The starting design is a 75-residue minibinder modelled against a four helix bundle protein from Cytophagales. It rests on the target mainly through its N-terminal loop and first helix, with smaller contributions from helices 2 and 3. All structures and binding outcomes described here are computational predictions, and none comes from experiment.

Target sequence: MAKVTKFEDLKCWQLARKLTCEIFRMSREGELAKDFDTKSQFKRAGLSIMNNIAEGFGRYSNKDFLKFLDYSVASCLEVKSMSYVLLDVEYFSRDRIENLQSQTEETKATILALIKYLRNK

Starting binder sequence: LAEFFDLKNPRMAKILLEVLPEFFVFAEEDEDEEEFREIRSTLEQFPPSIKAKYASVINAMLERINEFLRRRALQ

Backbone model:
Amino acid sequence: MAKVTKFEDLKCWQLARKLTCEIFRMSREGELAKDFDTKSQFKRAGLSIMNNIAEGFGRYSNKDFLKFLDYSVASCLEVKSMSYVLLDVEYFSRDRIENLQSQTEETKATILALIKYLRNK
Amino acid sequence: LAEFFDLKNPRMAKILLEVLPEFFVFAEEDEDEEEFREIRSTLEQFPPSIKAKYASVINAMLERINEFLRRRALQ
């Protein structure tokens, strides 16, 4: 099993990166591509998930790492929250939004698992 | 660890299986017996259908955990 020596090794970061790539792909599609303010916020929320994991990993203390992981969880909630509006205004199909929500929940679960591990140290 | 994953969902179960090696490495580095027991408990909570589908991966992890715990008990 591979050692975790850098943030790129973390599964939660890898999933956050894949989620962010999907958010960026969606931001180039259809009506969302033309809604500059909305796509800017959507892309920023995705980037926040992965970047807070990376920044927290670089901290010396578990307490600081936990704080940044909490920010990543909050950004997952932001993505999910925005996804409901994207569905309601029909920017994307139900299937596409449900897949985004599943990816977001999967990413969040891996972050929460890491939070639990760090709290027990 | 299982509390954050809906293990009835095969995608979530697979993701948990992909994440557990990270915690295994953490437990090895820290010689953290409690963490190995947590991983073992988590593996045991998978539904029978998931245990059957991923038996090779799950049994390999269990064998390594049980070997570590056996060696630790002898020290």

In the binder's loop, Leu1, Phe4 and Phe5 cover a largely nonpolar patch around target Ala109 and Ala113. Along helix 1, binder Arg11 pairs with target Glu106, binder Glu22 hydrogen-bonds to the backbone of target Lys11, and binder Phe23 and Phe26 lie against target Tyr117. From helix 2, binder Glu35 touches the same tyrosine and Glu38 pairs with target Lys116. Each design below is made from, and compared with, the best binder so far, called the parent sequence.

The binder is first changed by p.Phe5Gln/p.Phe23Met/p.Glu35Tyr/p.Glu38Gln, and a large impairment of predicted binding follows. In the parent, binder Phe5 covers target Ala109, Thr110 and Ala113, while binder Phe23 meets target Ala113, Leu114 and Tyr117. Removing both rings plausibly leaves this surface poorly covered, but the variant cannot be placed reliably, and the helix 2 replacements may also contribute.

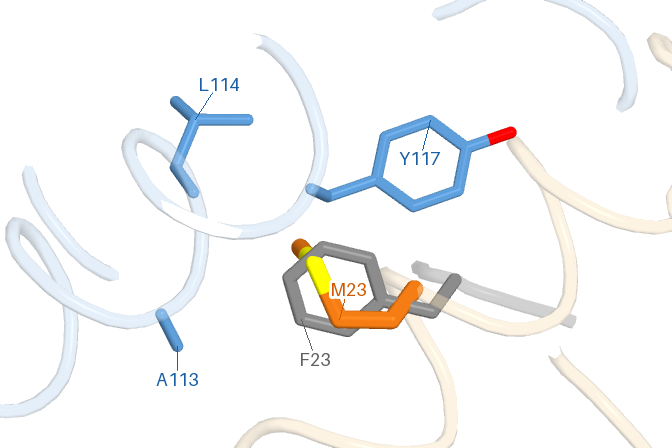
The p.Phe23Met site beside target Ala113, Leu114 and Tyr117, with the old side chain in gray, the new one in orange and target residues in blue. Only one of the repeated predictions is pictured each time, with dashes for its possible hydrogen bonds; the text follows the consensus of the predictions, so the two can differ.

With p.Ile15Arg/p.Glu22Gln/p.Glu38Asp, the binder is predicted to bind more tightly. Binder Arg15 adds a salt bridge to target Glu106 and reaches target Leu15. Binder Gln22 bonds to the target backbone at Asp9 as well as Lys11, probably because an amide can donate hydrogen bonds where a carboxylate cannot. Binder Asp38 keeps the bridge to target Lys116, although binder Glu18 loses its bridge to target Lys11. All three replacements enter the parent sequence.

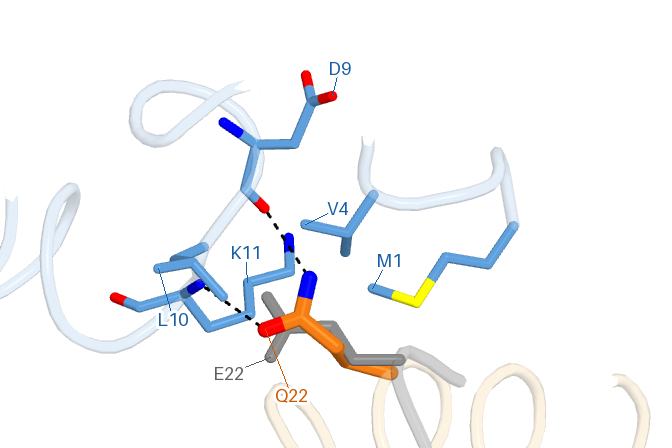
The p.Glu22Gln site with target Val4, Asp9, Leu10 and Lys11.

The pair p.Phe26Val/p.Asp30Ile yields a binder expected to grip the target far less firmly than the parent does. Binder Phe26 previously spans target Val4, Leu114 and Tyr117, and binder Asp30 bonds to target Tyr117 and Lys121. No dependable pose emerges for the variant. Valine may be too short to span that surface, and isoleucine can make neither polar interaction.

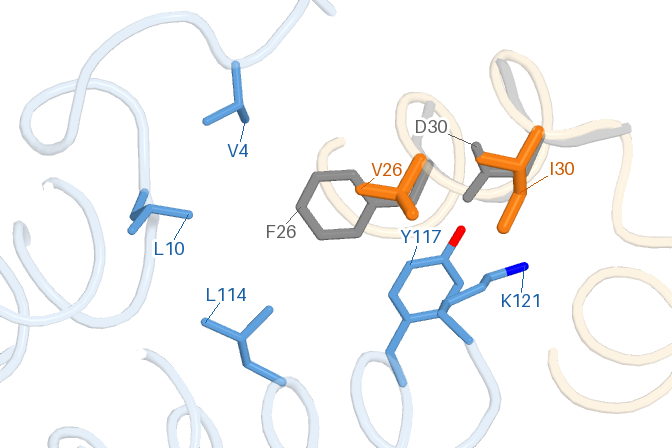
The p.Phe26Val/p.Asp30Ile variant laid onto the parent's pose, near target Val4, Leu114, Tyr117 and Lys121.

Once p.Leu1Phe/p.Phe4Tyr/p.Glu35Asn is introduced, the modelled binder holds the target more loosely. All three positions keep their partners, and the only contact lost is between binder Phe26 and target Leu114, so the contacts explain little. One possibility is that the hydroxyl of binder Tyr4 is poorly accommodated beside target Ala109, Leu112 and Ala113.

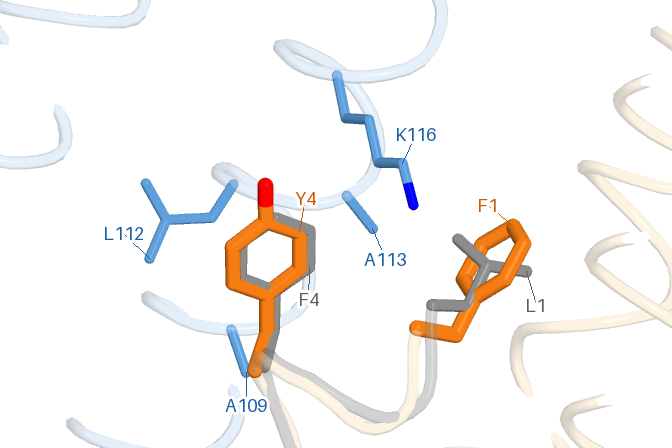
The p.Leu1Phe and p.Phe4Tyr sites with target Ala109, Leu112, Ala113 and Lys116.

Set against the parent sequence, p.Phe5Met/p.Pro21Met/p.Gln22Ser/p.Glu29Ser is predicted to bind far more weakly. In the parent, these positions touch target Ala109, Met1, the Asp9 to Lys11 segment and Lys3, respectively. Serine is probably too short to reproduce the backbone hydrogen bonds of binder Gln22, although the variant's placement is too uncertain to confirm this.

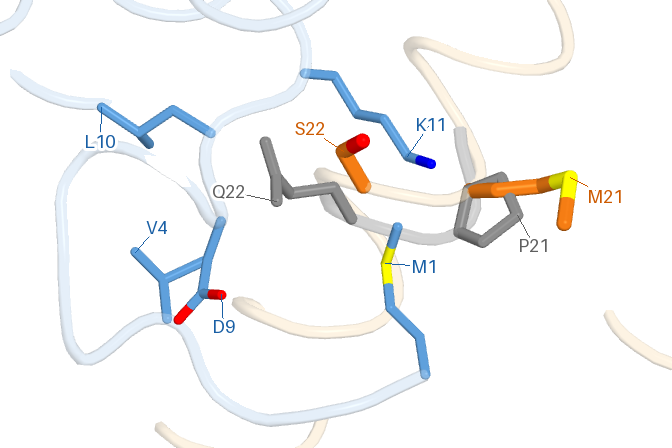
The p.Pro21Met and p.Gln22Ser sites laid onto the parent's pose, with target Met1, Val4, Asp9 and Lys11.

The next change, p.Arg15Asn/p.Val25Leu/p.Ala27Thr/p.Glu35Lys, greatly impairs computed binding. Binder Asn15 only grazes the target, giving up arginine's packing and its bridge to target Glu106. Binder Leu25 meets target Ala2 instead of Met1, binder Thr27 finds no stable partner, and binder Lys35 stays on target Tyr117. Binder Arg11 and Phe26 each lose a hydrogen bond too, suggesting a cost spread along helix 1.

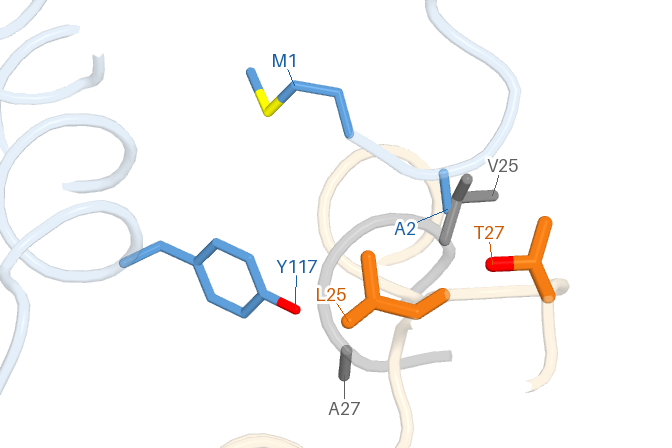
The p.Val25Leu and p.Ala27Thr sites with target Met1, Ala2 and Tyr117, the parent laid onto the variant's pose.

For p.Arg11Lys/p.Val25Ile/p.Editor29Leu, read p.Glu29Leu as the third replacement; the prediction is much looser binding. Binder Arg11 engages target Asn99, Ser102 and Glu106, whereas lysine only skims the last two. Binder Ile25 loses target Met1 and binder Gln22 loses target Val4, while binder Leu29 lies against target Ala2 and Lys3. With both ends of helix 1 affected, no single replacement can be blamed.

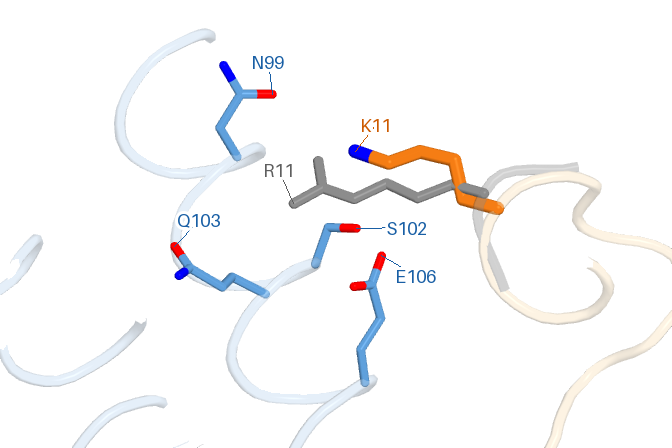
The p.Arg11Lys site with target Asn99, Ser102, Gln103 and Glu106.

The combination p.Phe4Gln/p.Arg11Gln/p.Glu35Tyr yields a far weaker predicted grip. Of target Ala109, Leu112, Ala113 and Lys116, all covered by binder Phe4, glutamine retains only Leu112. Binder Gln11 has no charge to pair with target Glu106, while binder Tyr35 still touches target Tyr117. Lost nonpolar coverage and the missing salt bridge are both likely contributors.

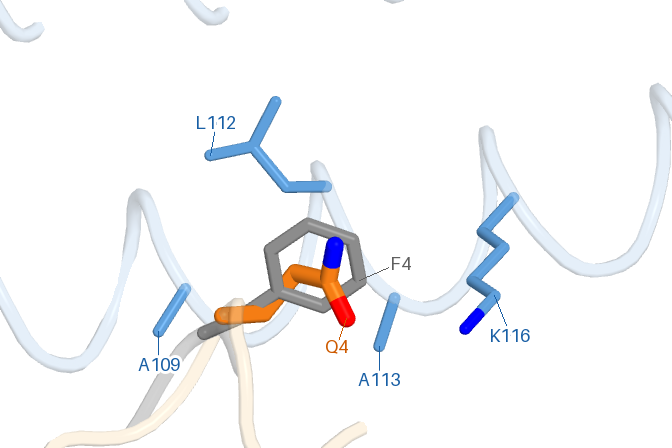
The p.Phe4Gln site with target Ala109, Leu112, Ala113 and Lys116.

Once it carries p.Glu29Leu/p.Glu35Arg, the binder is expected to bind much more loosely. Binder Leu29 loses touch with target Lys3. Binder Arg35 gains hydrogen bonds to target Tyr117, but binder Phe26 loses its own bond to that residue and its contact with target Leu114. Removing two acids and adding a base may also be unfavorable near the target's lysines.

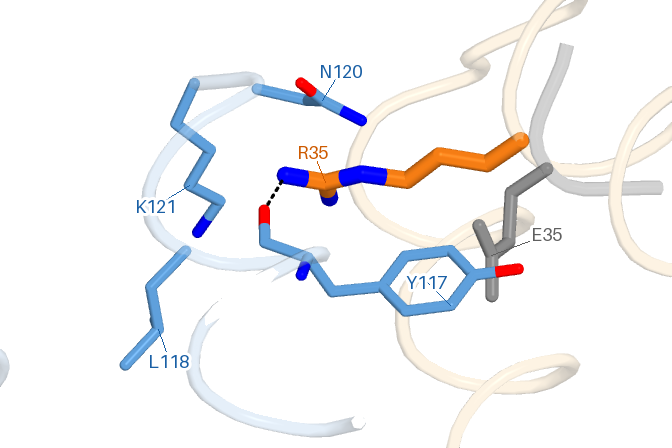
The p.Glu35Arg site with target Tyr117, Leu118, Asn120 and Lys121.

Compared with the parent sequence, p.Glu3Asn/p.Val19Ala/p.Glu29Asp has far weaker modelled binding. Binder Asn3 gives up the salt bridge to target Lys116, and the smaller binder Ala19 no longer reaches target Thr110. Binder Asp29 preserves the contact with target Lys3, which makes the first two replacements the likelier causes.

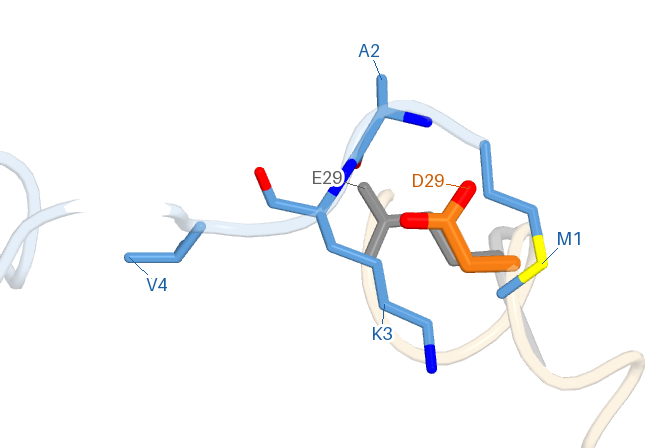
The p.Glu29Asp site with target Met1, Ala2, Lys3 and Val4.

The binder is next changed by p.Pro21Ser/p.Phe26Met/p.Glu35Asn/p.Arg64Lys, and predicted binding is enhanced. Where binder Glu35 simply rests on target Tyr117, asparagine here also hydrogen-bonds to that residue's backbone and to target Asn120. Binder Met26 loses target Leu114 but still spans target Val4 and Tyr117, suggesting that a long, flexible nonpolar chain can stand in for the ring. Binder Ser21 stays on target Met1, and binder position 64 remains without a steady partner. The new hydrogen bonds may explain the gain, though they are absent from the earlier Asn35 design. All four replacements are carried forward.

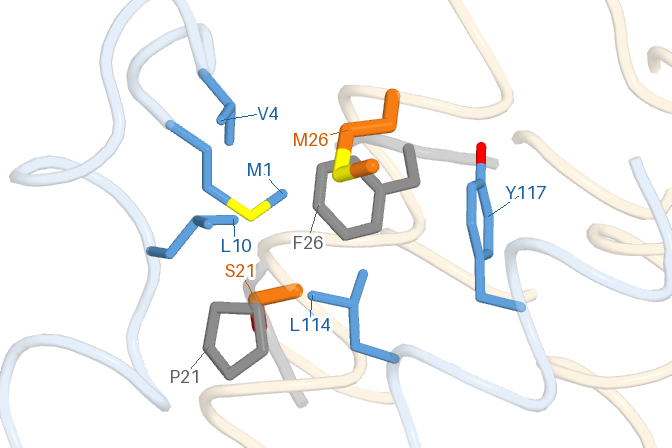
The p.Pro21Ser and p.Phe26Met sites with target Met1, Val4, Leu114 and Tyr117.

With p.Leu1Trp/p.Phe23Pro/p.Ala27Leu, computed binding is far looser. In the parent, binder Leu1 touches target Ala113 and Lys116, and binder Phe23 and Ala27 both meet target Tyr117. The variant has no trustworthy pose. Proline removes a central ring and tends to break helices, making it a likely cause, although the two bulkier residues could also interfere.

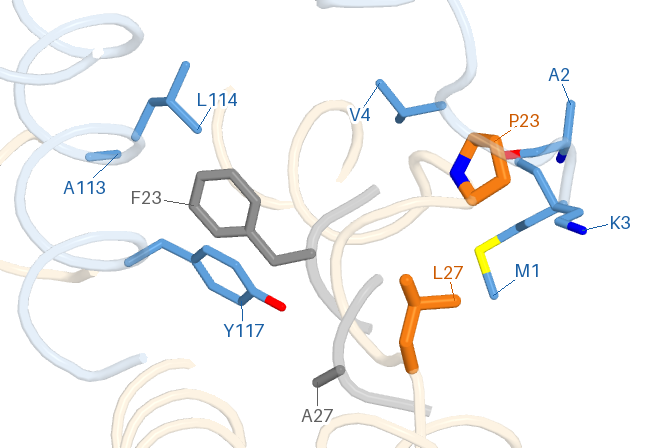
The p.Phe23Pro and p.Ala27Leu sites laid onto the parent's pose, with target Val4, Ala113, Leu114 and Tyr117.

The pair p.Leu1Phe/p.Arg15Ile yields a binder predicted to grip more firmly. Binder Phe1 keeps leucine's partners and extends to target Tyr117. Binder Ile15 forfeits the salt bridge but packs against target Leu15 and Glu106. Added nonpolar contact appears to outweigh this loss and that of the bridge between binder Asp38 and target Lys116. Both replacements join the parent sequence.

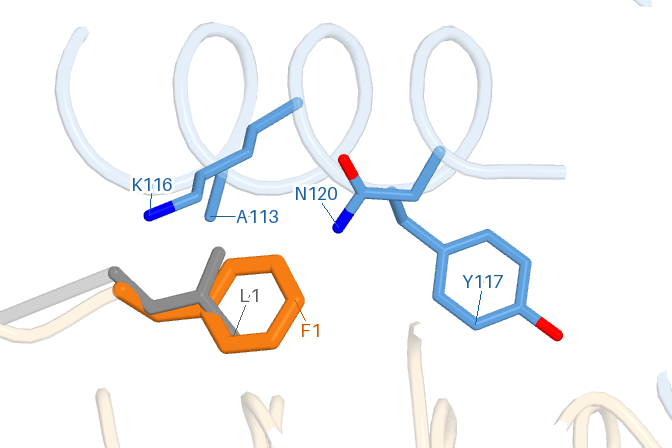
The p.Leu1Phe site with target Ala113, Lys116, Tyr117 and Asn120.

Once p.Glu18Asp/p.Asp30His/p.Glu34Pro is introduced, the binder is expected to bind about as before. Binder Asp18 maintains the bridge to target Lys11. Binder His30 loses the bridge to target Lys121, but binder Pro34 packs against that lysine and bonds through its backbone to target Asn120. These effects may cancel, and the parent sequence is retained.

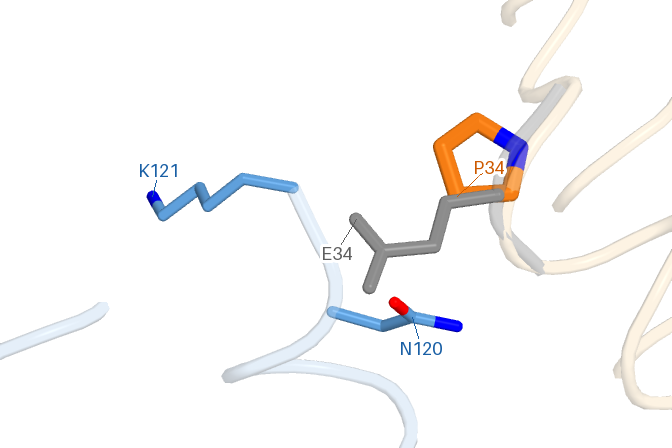
The p.Glu34Pro site with target Asn120 and Lys121.

Relative to the parent sequence, p.Phe1Tyr/p.Phe23Arg/p.Met26Gln/p.Ala27Leu is predicted to bind far more weakly. Binder Tyr1 no longer reaches target Tyr117, and binder Arg23 loses target Ala113 while bringing a charge to a nonpolar surface. Binder Gln26 leaves target Tyr117 and contacts target Lys3 and Val4. Binder Leu27 and Asn35 lack the parent's hydrogen bonds to that tyrosine, so erosion of the cluster around it probably accounts for the decline.

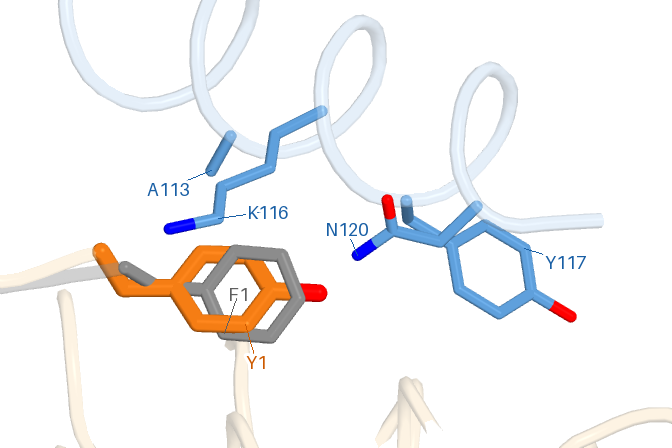
The p.Phe1Tyr site with target Ala113, Lys116, Tyr117 and Asn120.

Changing the binder by p.Val25Gly/p.Glu34Thr has essentially no net effect on computed binding. Binder Gly25 gives up valine's packing against target Met1 and Lys3, while binder Thr34 stays on target Asn120. The valine's contacts thus seem to contribute little. Neither replacement is kept.

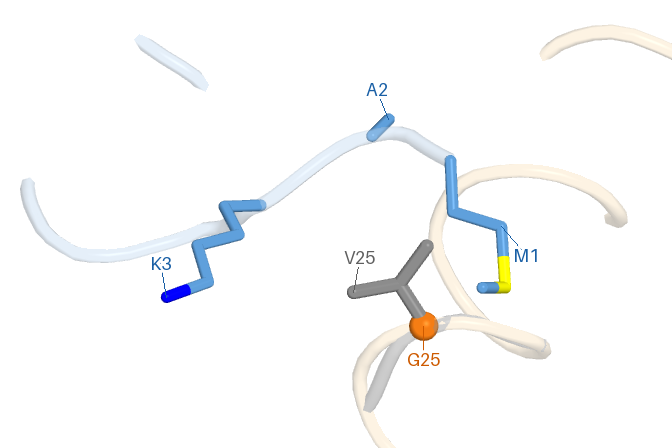
The p.Val25Gly site with target Met1, Ala2 and Lys3.

With p.Arg11Lys/p.Ile15Thr, predicted binding is much like the parent's. This time the binder's lysine preserves the salt bridge to target Glu106. Binder Thr15 loses target Leu15 but adds a hydrogen bond to the same glutamate, apparently an even trade. The parent sequence is unchanged.

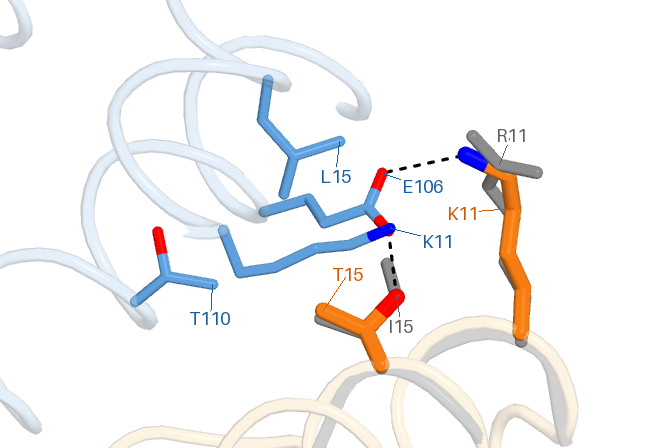
The p.Arg11Lys and p.Ile15Thr sites with target Lys11, Leu15, Glu106 and Thr110.

The pair p.Phe4Lys/p.Asn35Gln yields a binder modelled to grip far less firmly. Binder Lys4 holds none of phenylalanine's contacts, plausibly because a positive charge suits neither the nonpolar patch nor target Lys116. Binder Gln35 loses asparagine's hydrogen bonds to target Tyr117 and Asn120. The whole binder shifts and its Phe1 disengages, so some losses may be indirect.

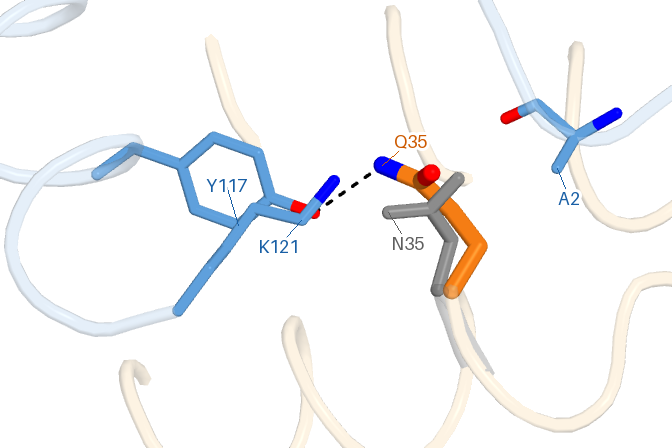
The p.Asn35Gln site with target Ala2, Tyr117 and Lys121, the parent laid onto the variant's pose.

Once p.Phe1Leu/p.Asn35Asp/p.Asp38Glu is made, the binder is predicted to bind more loosely. Binder Leu1 falls short of target Tyr117. Binder Asp35 and Glu38 form salt bridges to target Lys121 and Lys116, respectively, but both lose hydrogen bonds to target Asn120, and the bond to the target Tyr117 backbone disappears. The new charge pairs seem not to repay the lost packing and hydrogen bonds.

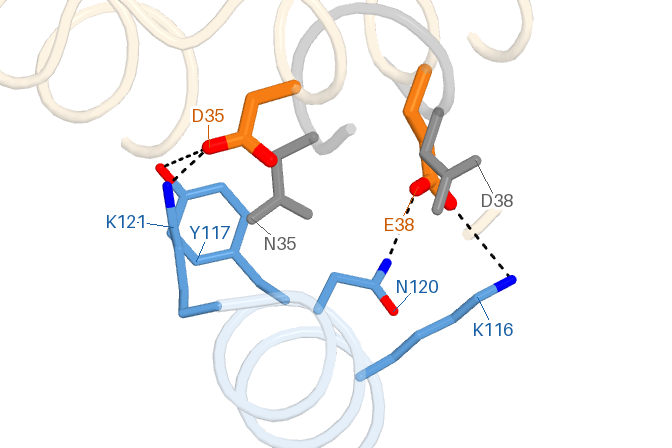
The p.Asn35Asp and p.Asp38Glu sites with target Lys116, Tyr117, Asn120 and Lys121.

The best design overall differs from the start by p.Leu1Phe/p.Pro21Ser/p.Glu22Gln/p.Phe26Met/p.Glu35Asn/p.Glu38Asp/p.Arg64Lys, position 15 having returned to isoleucine. Its interface is modelled with confidence, and its predicted binding is far better than that of the starting design.

Final binder sequence: FAEFFDLKNPRMAKILLEVLSQFFVMAEEDEDEENFRDIRSTLEQFPPSIKAKYASVINAMLEKINEFLRRRALQ

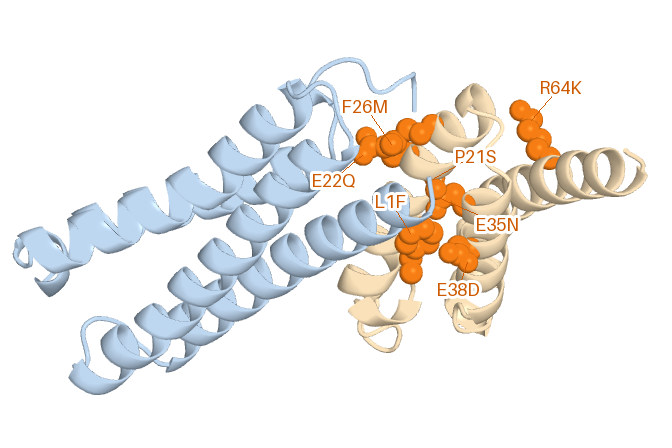
The final complex, with the target in pale blue, the binder in pale orange and side chains that differ from the start as orange spheres.

Because every design combines replacements, preferences at single positions remain inferences. The predictions chiefly favor nonpolar coverage of the target helix from Ala109 to Tyr117, supplied by phenylalanines at binder positions 1, 4, 5 and 23 and a long nonpolar residue, methionine or phenylalanine, at 26. Around this core they favor amides that reach the target backbone: binder Gln22 at target Asp9 and Lys11, and binder Asn35 at target Tyr117, with a further bond to target Asn120. The favored binders also keep a positive residue at 11 paired with target Glu106, Glu3 paired with target Lys116, valine at 19 and alanine at 27. Binder position 15 accepts isoleucine, arginine or threonine, and positions 18, 25, 30 and 34 show some latitude. The predictions argue against polar or charged substitutes for the core phenylalanines, proline at 23, shortened side chains at 19 or 22, valine at 26, and bulky or positive residues at 35.